Designing a minibinder against an ArsR family regulator

The starting design is a 65-residue, three-helix minibinder that lays its first and third helices against an ArsR family transcriptional regulator from Dethiosulfovibrio.

Target sequence: MTEKDRTAAIFKALSHPLRLEVVRRLGHGEECACKIAQWFDSDRTTVSKHLAVLKDAGVLKDRKEGQWILYSVALCCVLDMIECIDSGQCGPIS

Starting design: SAFEKLSPDKQTIARANAYLIRHFVRKNGGSEEEAEEAAEKFVELMAENEDLPSEEIVDKFLEML

The predicted pose of the binder on its target:
């Protein structure tokens, strides 16, 4: 996988409002897939597909703990991005 | 401005991607000016192509680089 392909995958993964919200909330700590699915009006299959897109792009990582799958943010620059957006200090251009 | 014409969900996407564009441009040796210019072009591309899937907008942007 080329660096350009990896960069493209990251941007595409983060160009969806549901996936951005998942990442924003996971910025506060890891959470199980079942609970993440409860955050939205979408069905579990749809949320699972979004989690897979984020994981495959390297934005999220998962680990198993017993029967549970726990997700957390893997790409550190995304955490800084979330802080910028939440503080309102990013601005659209400057 | 192009940003202000975007829907609220797209404004959030634009902020997130603009941040990451600046980050990656600077990480790859680009100047702060080049980073801001690239981020502005992405937002303009979003505003000009509101009907396109986000995946296609990203592809268009990366071809411009």
């Amino acid at each position: 996988m080329t660096e350009k392909d990896r960069t493209a995958a990251i941007f595409k993964a983060l160009s969806h409002p549901l996936r951005l919200e998942v990442v924003r909330r996971l910025g506060h700590g890891e959470e199980c897939a079942c609970k993440i699915a409860q955050w939205f009006d979408s069905d579990r299959t749809t949320v699972s597909k979004h989690l897979a897109v984020l994981k495959d792009a390297g934005v999220l990582k998962d680990r198993k703990e017993g029967q549970w799958i726990l997700y957390s943010v893997a790409l550190c620059c995304v955490l800084d991005m979330i802080e910028c957006i939440d503080s309102g200090q990013c601005g659209p251009i400057s | 401005s192009a940003f202000e014409k975007l829907s609220p969900d797209k404004q959030t996407i634009a902020r997130a991607n603009a941040y990451l564009i600046r980050h990656f441009v600077r990480k790859n040796g680009g100047s702060e000016e080049e980073a801001e210019e690239a981020a502005e072009k992405f937002v303009e591309l979003m505003a000009e192509n509101e009907d396109l899937p986000s995946e296609e907008i990203v592809d268009k942007f990366l071809e411009m680089l």

In binder helix 1, Leu20, Ile21 and Phe24 gather around target Phe11, Asn17 hydrogen-bonds to target Ser15, and Ala16 and Tyr19 meet target Met81. Helix 3 lies along target Ala8, Phe11, Lys12 and Ser15.

All structures and outcomes here are computed predictions, untested by experiment. Each step makes one or more swaps in the binder and is compared with the template, the best design so far.

1. Do p.Thr12Trp, p.Phe24Leu and p.Glu55Ile leave binding unchanged? No, predicted binding falls sharply, and the starting design remains the template. There, binder Thr12 grazes target Leu20, binder Phe24 meets target Phe11, and binder Glu55 lies against target Lys12. Losing an aromatic ring and an acid beside a lysine may hurt, but the variant cannot be placed reliably, so the cause stays open.

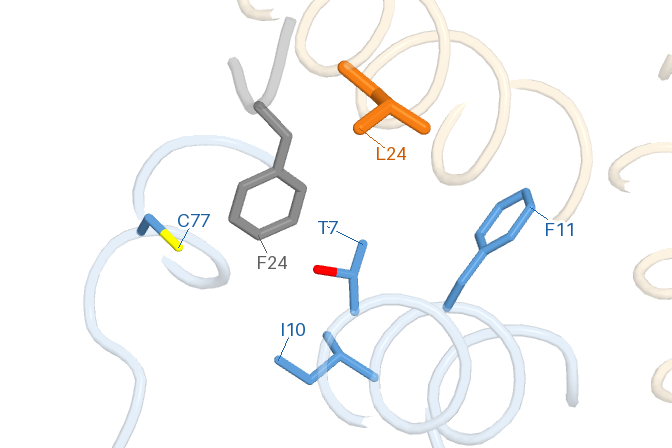
The p.Phe24Leu swap, old side chain in gray and new in orange, with target Thr7, Ile10, Phe11 and Cys77 in blue. The close-ups each come from a single predicted structure, whose polar contacts are dashed; some don't hold up in repeat predictions, and the text doesn't count them.

2. Is binding impaired by p.Lys60Arg? No, it is predicted to stay about the same. Neither side chain makes lasting contact with the target from this helix 3 position, and both are positive, which probably explains the indifference. The template keeps Lys60.

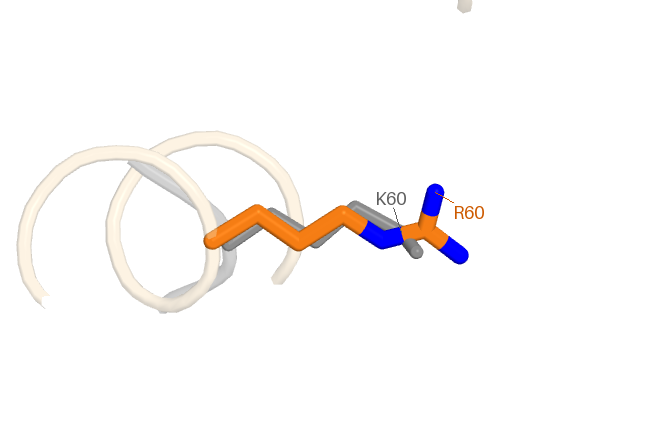
The p.Lys60Arg swap, with no target residue near enough to draw.

3. Should I expect p.Asn17Ile to boost binding? Yes, a large boost is predicted. This helix 1 position gives up its hydrogen bond to target Ser15 and instead rests against target Phe11 and Leu14. Burying a branched hydrocarbon against those nonpolar side chains seems to be worth more than the polar bond. The design with Ile17 becomes the template.

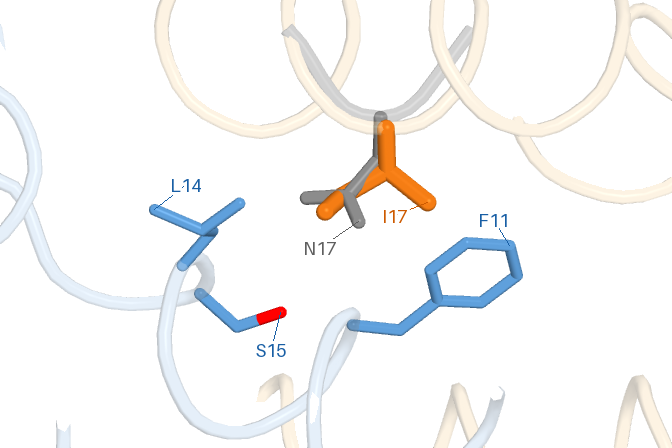
The p.Asn17Ile swap beside target Phe11, Leu14 and Ser15.

4. Is p.Leu20Pro positive, negative or null for affinity? Negative, by prediction, so Leu20 stays. In helix 1, the leucine spans target Phe11 and Met81, whereas proline touches target Phe11 and Leu14. Binder Ile17 also loses target Leu14. New contacts appear elsewhere, but they apparently cannot offset these losses or proline's tendency to distort a helix.

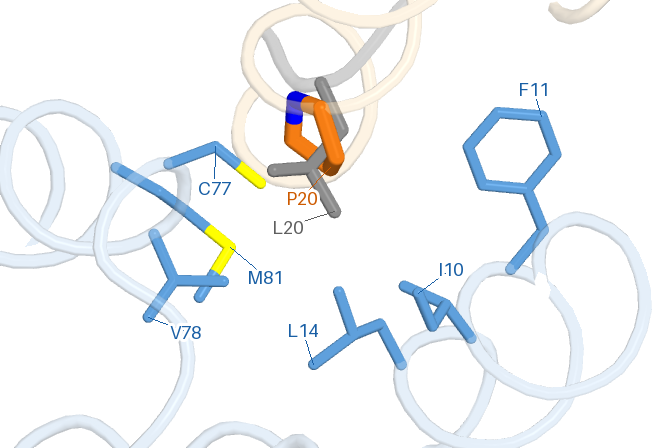
The p.Leu20Pro swap among target Phe11, Leu14, Cys77 and Met81.

5. Does p.Leu20Trp leave binding unchanged? No, modelled binding drops steeply, and the swap is discarded. Tryptophan keeps target Phe11 and Met81 and adds target Leu14, Leu75, Cys77 and Val78. However, binder His23 loses target Cys77, and binder Phe24 loses target Phe11. The bulky ring may gain its contacts by crowding its neighbours away from theirs.

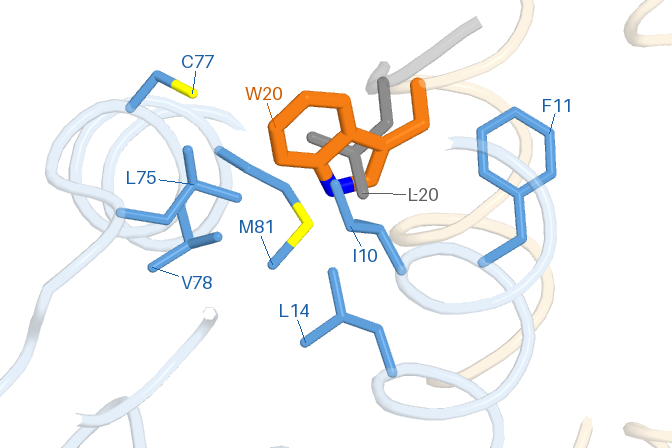
The p.Leu20Trp swap with target Phe11, Leu14, Leu75, Cys77, Val78 and Met81.

6. Is binding impaired by p.Ala16Asn, p.Ile17Phe and p.Ile21Met? Yes, severely in the prediction, and the template stands. Its Ala16 sits against target Leu20 and Met81, while its Ile17 and Ile21 share target Phe11. The variant has no dependable bound structure. A polar amide or extra bulk could disturb this nonpolar face of helix 1, but the effects cannot be separated.

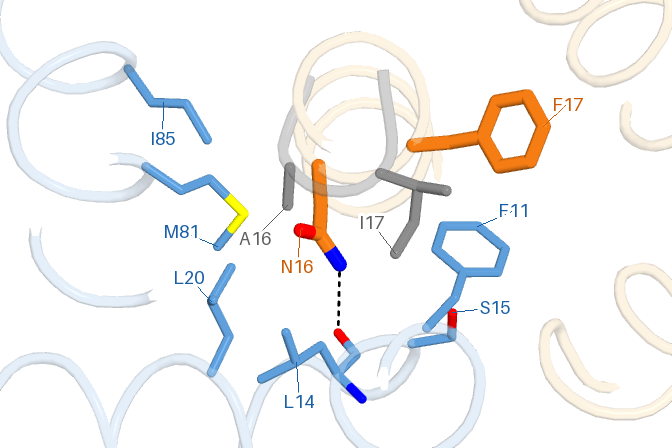
The p.Ala16Asn and p.Ile17Phe swaps near target Phe11, Leu14, Leu20 and Met81.

7. Should I expect p.Phe3Trp, p.Leu20Phe and p.Glu55Tyr to boost binding? No, expect a large decline, and none is kept. Binder Trp3, in a loop, reaches target Pro92. Binder Phe20 adds target Leu14, Cys77 and Val78, much as tryptophan did, while binder Tyr55 keeps target Lys12 but forfeits the salt bridge to target Arg19. Crowding and the lost charge pair are both plausible causes.

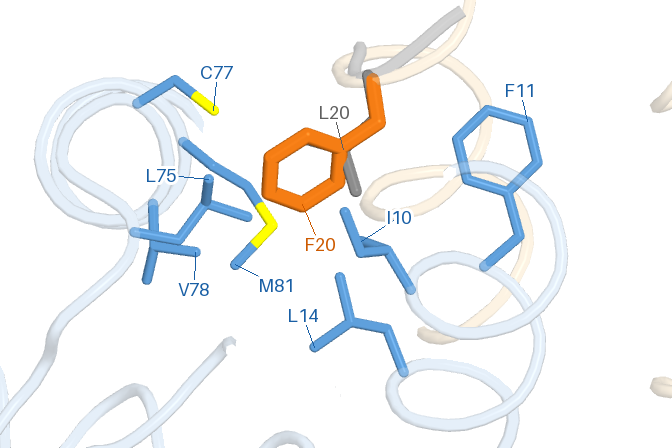
The p.Leu20Phe swap among target Phe11, Leu14, Cys77, Val78 and Met81.

8. How do p.Leu20Val, p.Glu36Tyr and p.Glu63Gln rate for affinity: positive, negative or null? Strongly negative, as computed, so the template holds. Binder Val20 still touches target Phe11 and Met81. Binder position 36, in helix 2, loses only a glancing contact with target Pro92, and binder position 63 has no regular partner either way. Valine is shorter and less suited to helices than leucine, but the contacts do not explain the drop.

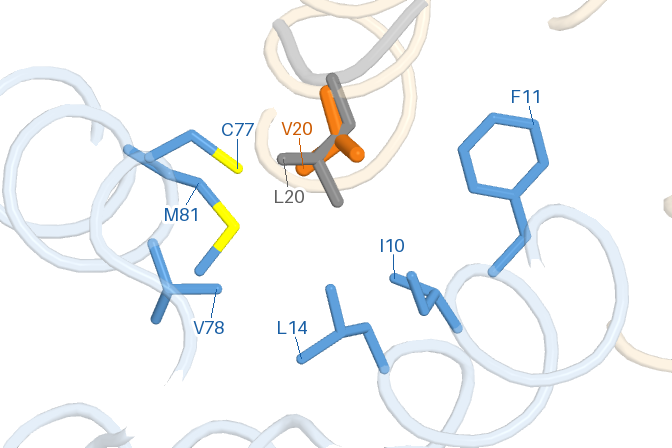
The p.Leu20Val swap near target Phe11, Leu14 and Met81.

9. Does p.Ile17Lys leave binding unchanged? No, predicted binding is far weaker, and Ile17 stays. The isoleucine nestles against target Phe11 and Leu14, whereas the lysine variant finds no convincing placement. The likely reason is the cost of stripping water from a charged group on a nonpolar patch.

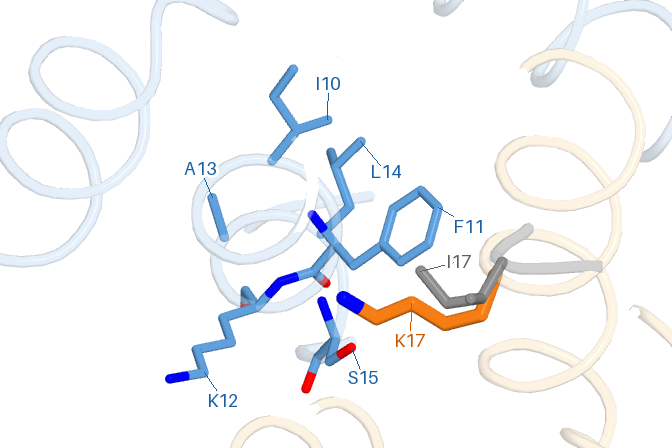
The p.Ile17Lys swap laid onto the template's pose, near target Phe11, Leu14 and Ser15.

10. Is binding impaired by p.Tyr19Arg, p.Ile21Phe and p.Glu55Trp? Yes, a heavy loss is predicted, and all are dropped. In the template, binder Tyr19 covers target Asp80, Met81, Cys84 and Cys90, binder Ile21 meets target Phe11, and binder Glu55 pairs with target Arg19. Changing size and charge on both contacting helices may be too disruptive, though the new contacts are too uncertain to read.

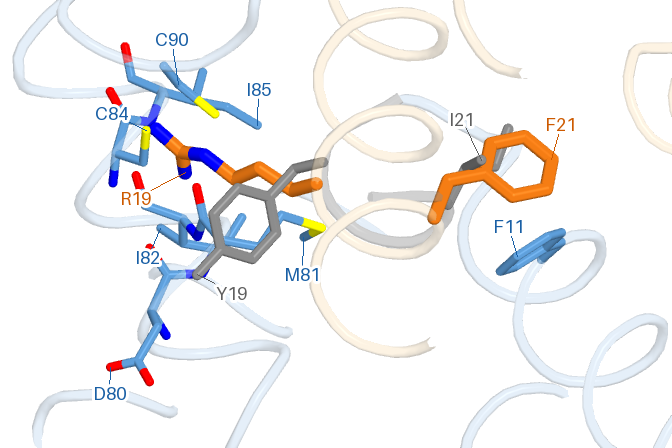
The p.Tyr19Arg and p.Ile21Phe swaps laid onto the template's pose, near target Phe11, Asp80, Met81 and Cys84.

11. Should I expect p.Thr12Glu, p.Phe24Tyr and p.Ile57Val to boost binding? Yes, a boost is predicted, and all three enter the template. Binder Tyr24 keeps target Phe11 and also reaches target Thr7, a polar neighbour that may suit its hydroxyl. Binder position 12 still only brushes target Leu20, and binder position 57 stays off the interface. Elsewhere, binder Leu20 gains target Cys77, and binder Asp59 settles against target Lys12. No single swap can take the credit.

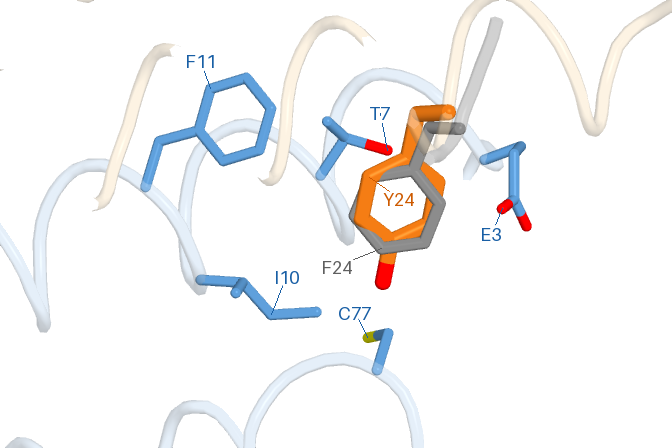
The p.Phe24Tyr swap beside target Glu3, Thr7, Ile10 and Phe11.

12. Are p.Glu4Met, p.Tyr19Leu, p.Tyr24Gly and p.Asp59Phe positive, negative or null for affinity? Strongly negative in the model, so none carries forward. Binder Glu4 has no regular contact to lose, but the other swaps remove the rings facing target Met81 and Phe11 and the salt bridge to target Lys12. Glycine may also loosen helix 1. With no trustworthy complex for the variant, these remain possible causes.

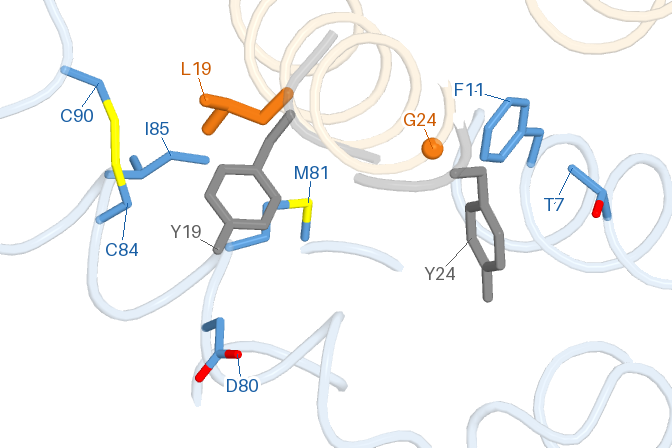
The p.Tyr19Leu and p.Tyr24Gly swaps with target Thr7, Phe11, Met81 and Cys84.

13. Do p.Ala16Leu, p.Tyr19Phe, p.Glu55Asp and p.Leu62Tyr leave binding unchanged? No, computed binding falls a long way, and the template is retained. Binder Leu16 trades target Met81 for target Leu14 and Ile85, while binder Phe19 trades target Asp80 and Cys84 for target Ile85. Binder Asp55 keeps the bridge to target Arg19, and binder Tyr62 adds contacts with target Lys4 and Phe11. Binder Leu20 and His23 both lose target Cys77, suggesting that added bulk shifts helix 1.

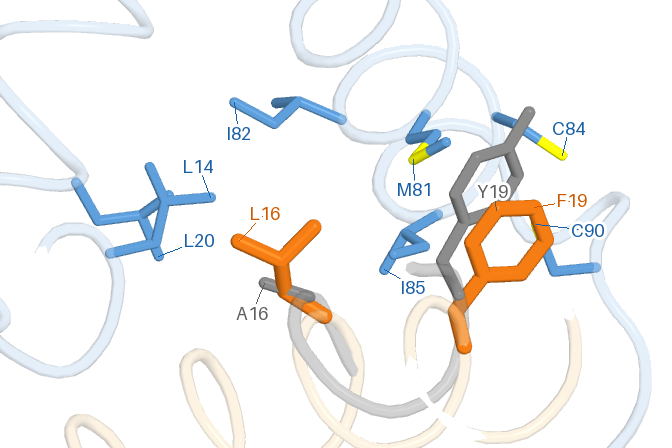
The p.Tyr19Phe and p.Ala16Leu swaps among target Leu14, Leu20, Met81, Ile85 and Cys90.

14. Is binding impaired by p.Ile13Val, p.His23Met and p.Glu40Arg? No, predicted binding is roughly preserved, and the template does not change. Binder Val13 touches target Ser15 and His16 just as isoleucine does. Binder Met23 has a fainter contact with target Cys77 than histidine has, and binder Arg40 just grazes target Ser94. Binder Glu12 gains a salt bridge to target Arg24, so small gains and losses may cancel.

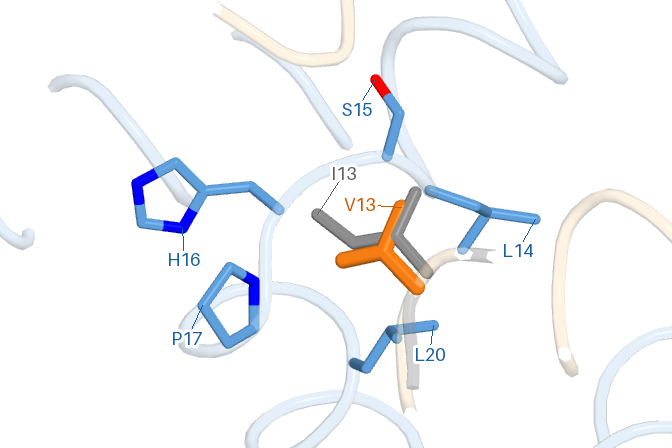
The p.Ile13Val swap beside target Ser15, His16, Pro17 and Leu20.

15. Should I expect p.Ile13Val, p.Ala18Val, p.Ile21Thr and p.Lys41Arg to boost binding? Yes, the prediction improves, and this becomes the template. Binder Ala18 only skims target Pro92, whereas its replacement leans on target Ile93, as binder Arg15 now does too. Binder Val13 keeps its partners, Thr21 eases away from target Phe11, and binder Arg41 makes no lasting contact. Binder Glu12 again pairs with target Arg24. A better grip on the target's tail may outweigh the contacts lost, though no swap is isolated.

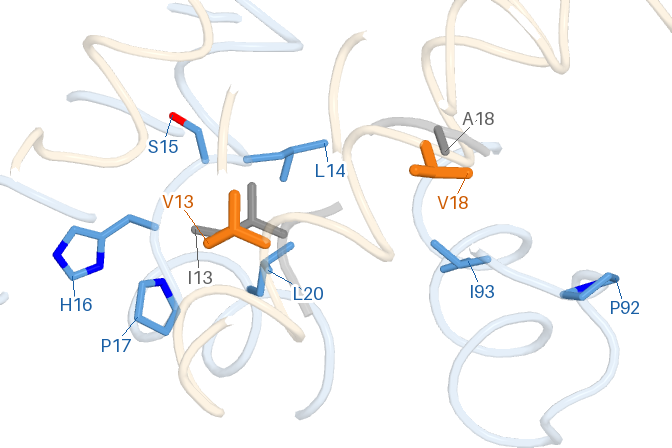
The p.Ile13Val and p.Ala18Val swaps with target Ser15, His16, Pro92 and Ile93.

16. How do p.Ser1His, p.Val13Pro and p.Leu20Tyr rate for affinity: positive, negative or null? A strongly negative effect is predicted, and the template stays. Binder His1 adds a hydrogen bond to target Ser94. However, binder Pro13 exchanges target His16 for target Leu20, binder Tyr20 exchanges target Met81 for target Ile10, and binder Asp9 loses target Pro17. Both the proline and the large ring could unsettle helix 1.

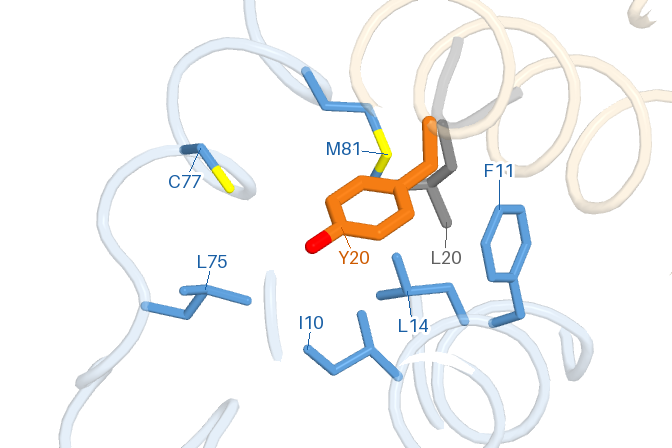
The p.Leu20Tyr swap among target Ile10, Phe11, Leu14 and Met81.

17. Do p.Ile17Leu, p.Ser54Tyr, p.Glu55Lys and p.Leu62Lys leave binding unchanged? No, modelled binding is much weaker, and the swaps are set aside. No reliable complex emerges, but the template offers clues. Binder Glu55 pairs with target Arg19, which lysine would repel, and binder Leu62 covers nonpolar target Ala8 and Phe11. The other swaps change shapes beside target Ser15, so leucine at binder position 17 cannot be judged alone.

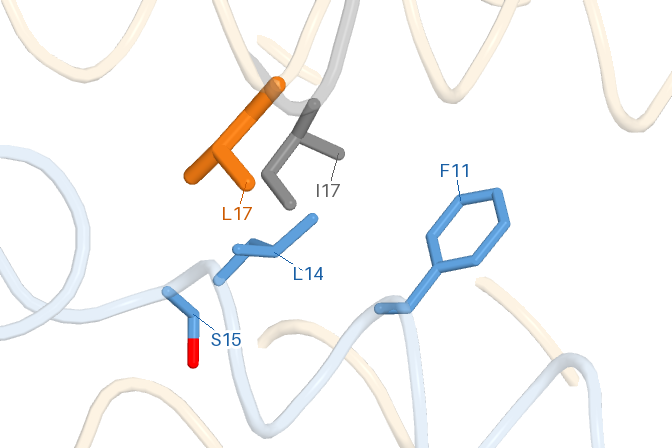
The p.Ile17Leu swap laid onto the template's pose, near target Phe11, Leu14 and Ser15.

The best design overall comes from step 15 and is predicted to bind far better than the start, with a confidently modelled interface. It carries p.Thr12Glu, p.Ile13Val, p.Asn17Ile, p.Ala18Val, p.Ile21Thr, p.Phe24Tyr, p.Lys41Arg and p.Ile57Val.

Final design: SAFEKLSPDKQEVARAIVYLTRHYVRKNGGSEEEAEEAAERFVELMAENEDLPSEEVVDKFLEML

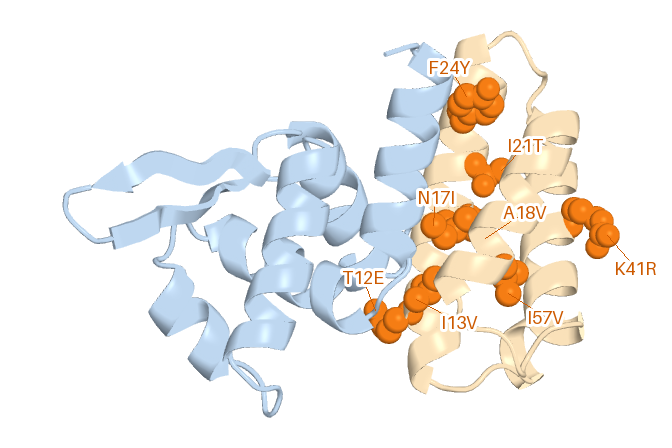
The final complex, with the target pale blue, the binder pale orange and side chains that differ from the start as orange spheres.

The predictions favor a closely fitted nonpolar core against target Phe11, Leu14 and Met81. The clearest evidence supports isoleucine at binder position 17 and leucine at 20. Combined swaps suggest, less firmly, that the binder does well with a small Ala16, tyrosines at 19 and 24, a nonpolar Leu62, and Val18 facing target Ile93. Around this core, the favored design sets acids at binder positions 12, 55 and 59 against target Arg24, Arg19 and Lys12, respectively.

The predictions disfavor lysine at binder position 17, proline in the contacting stretch of helix 1, and aromatic bulk at binder position 20. Every combination that removes the acid at binder position 55 or 59 also fares poorly. On this target, a side chain that fits alongside its neighbours appears to do better than one that simply touches more.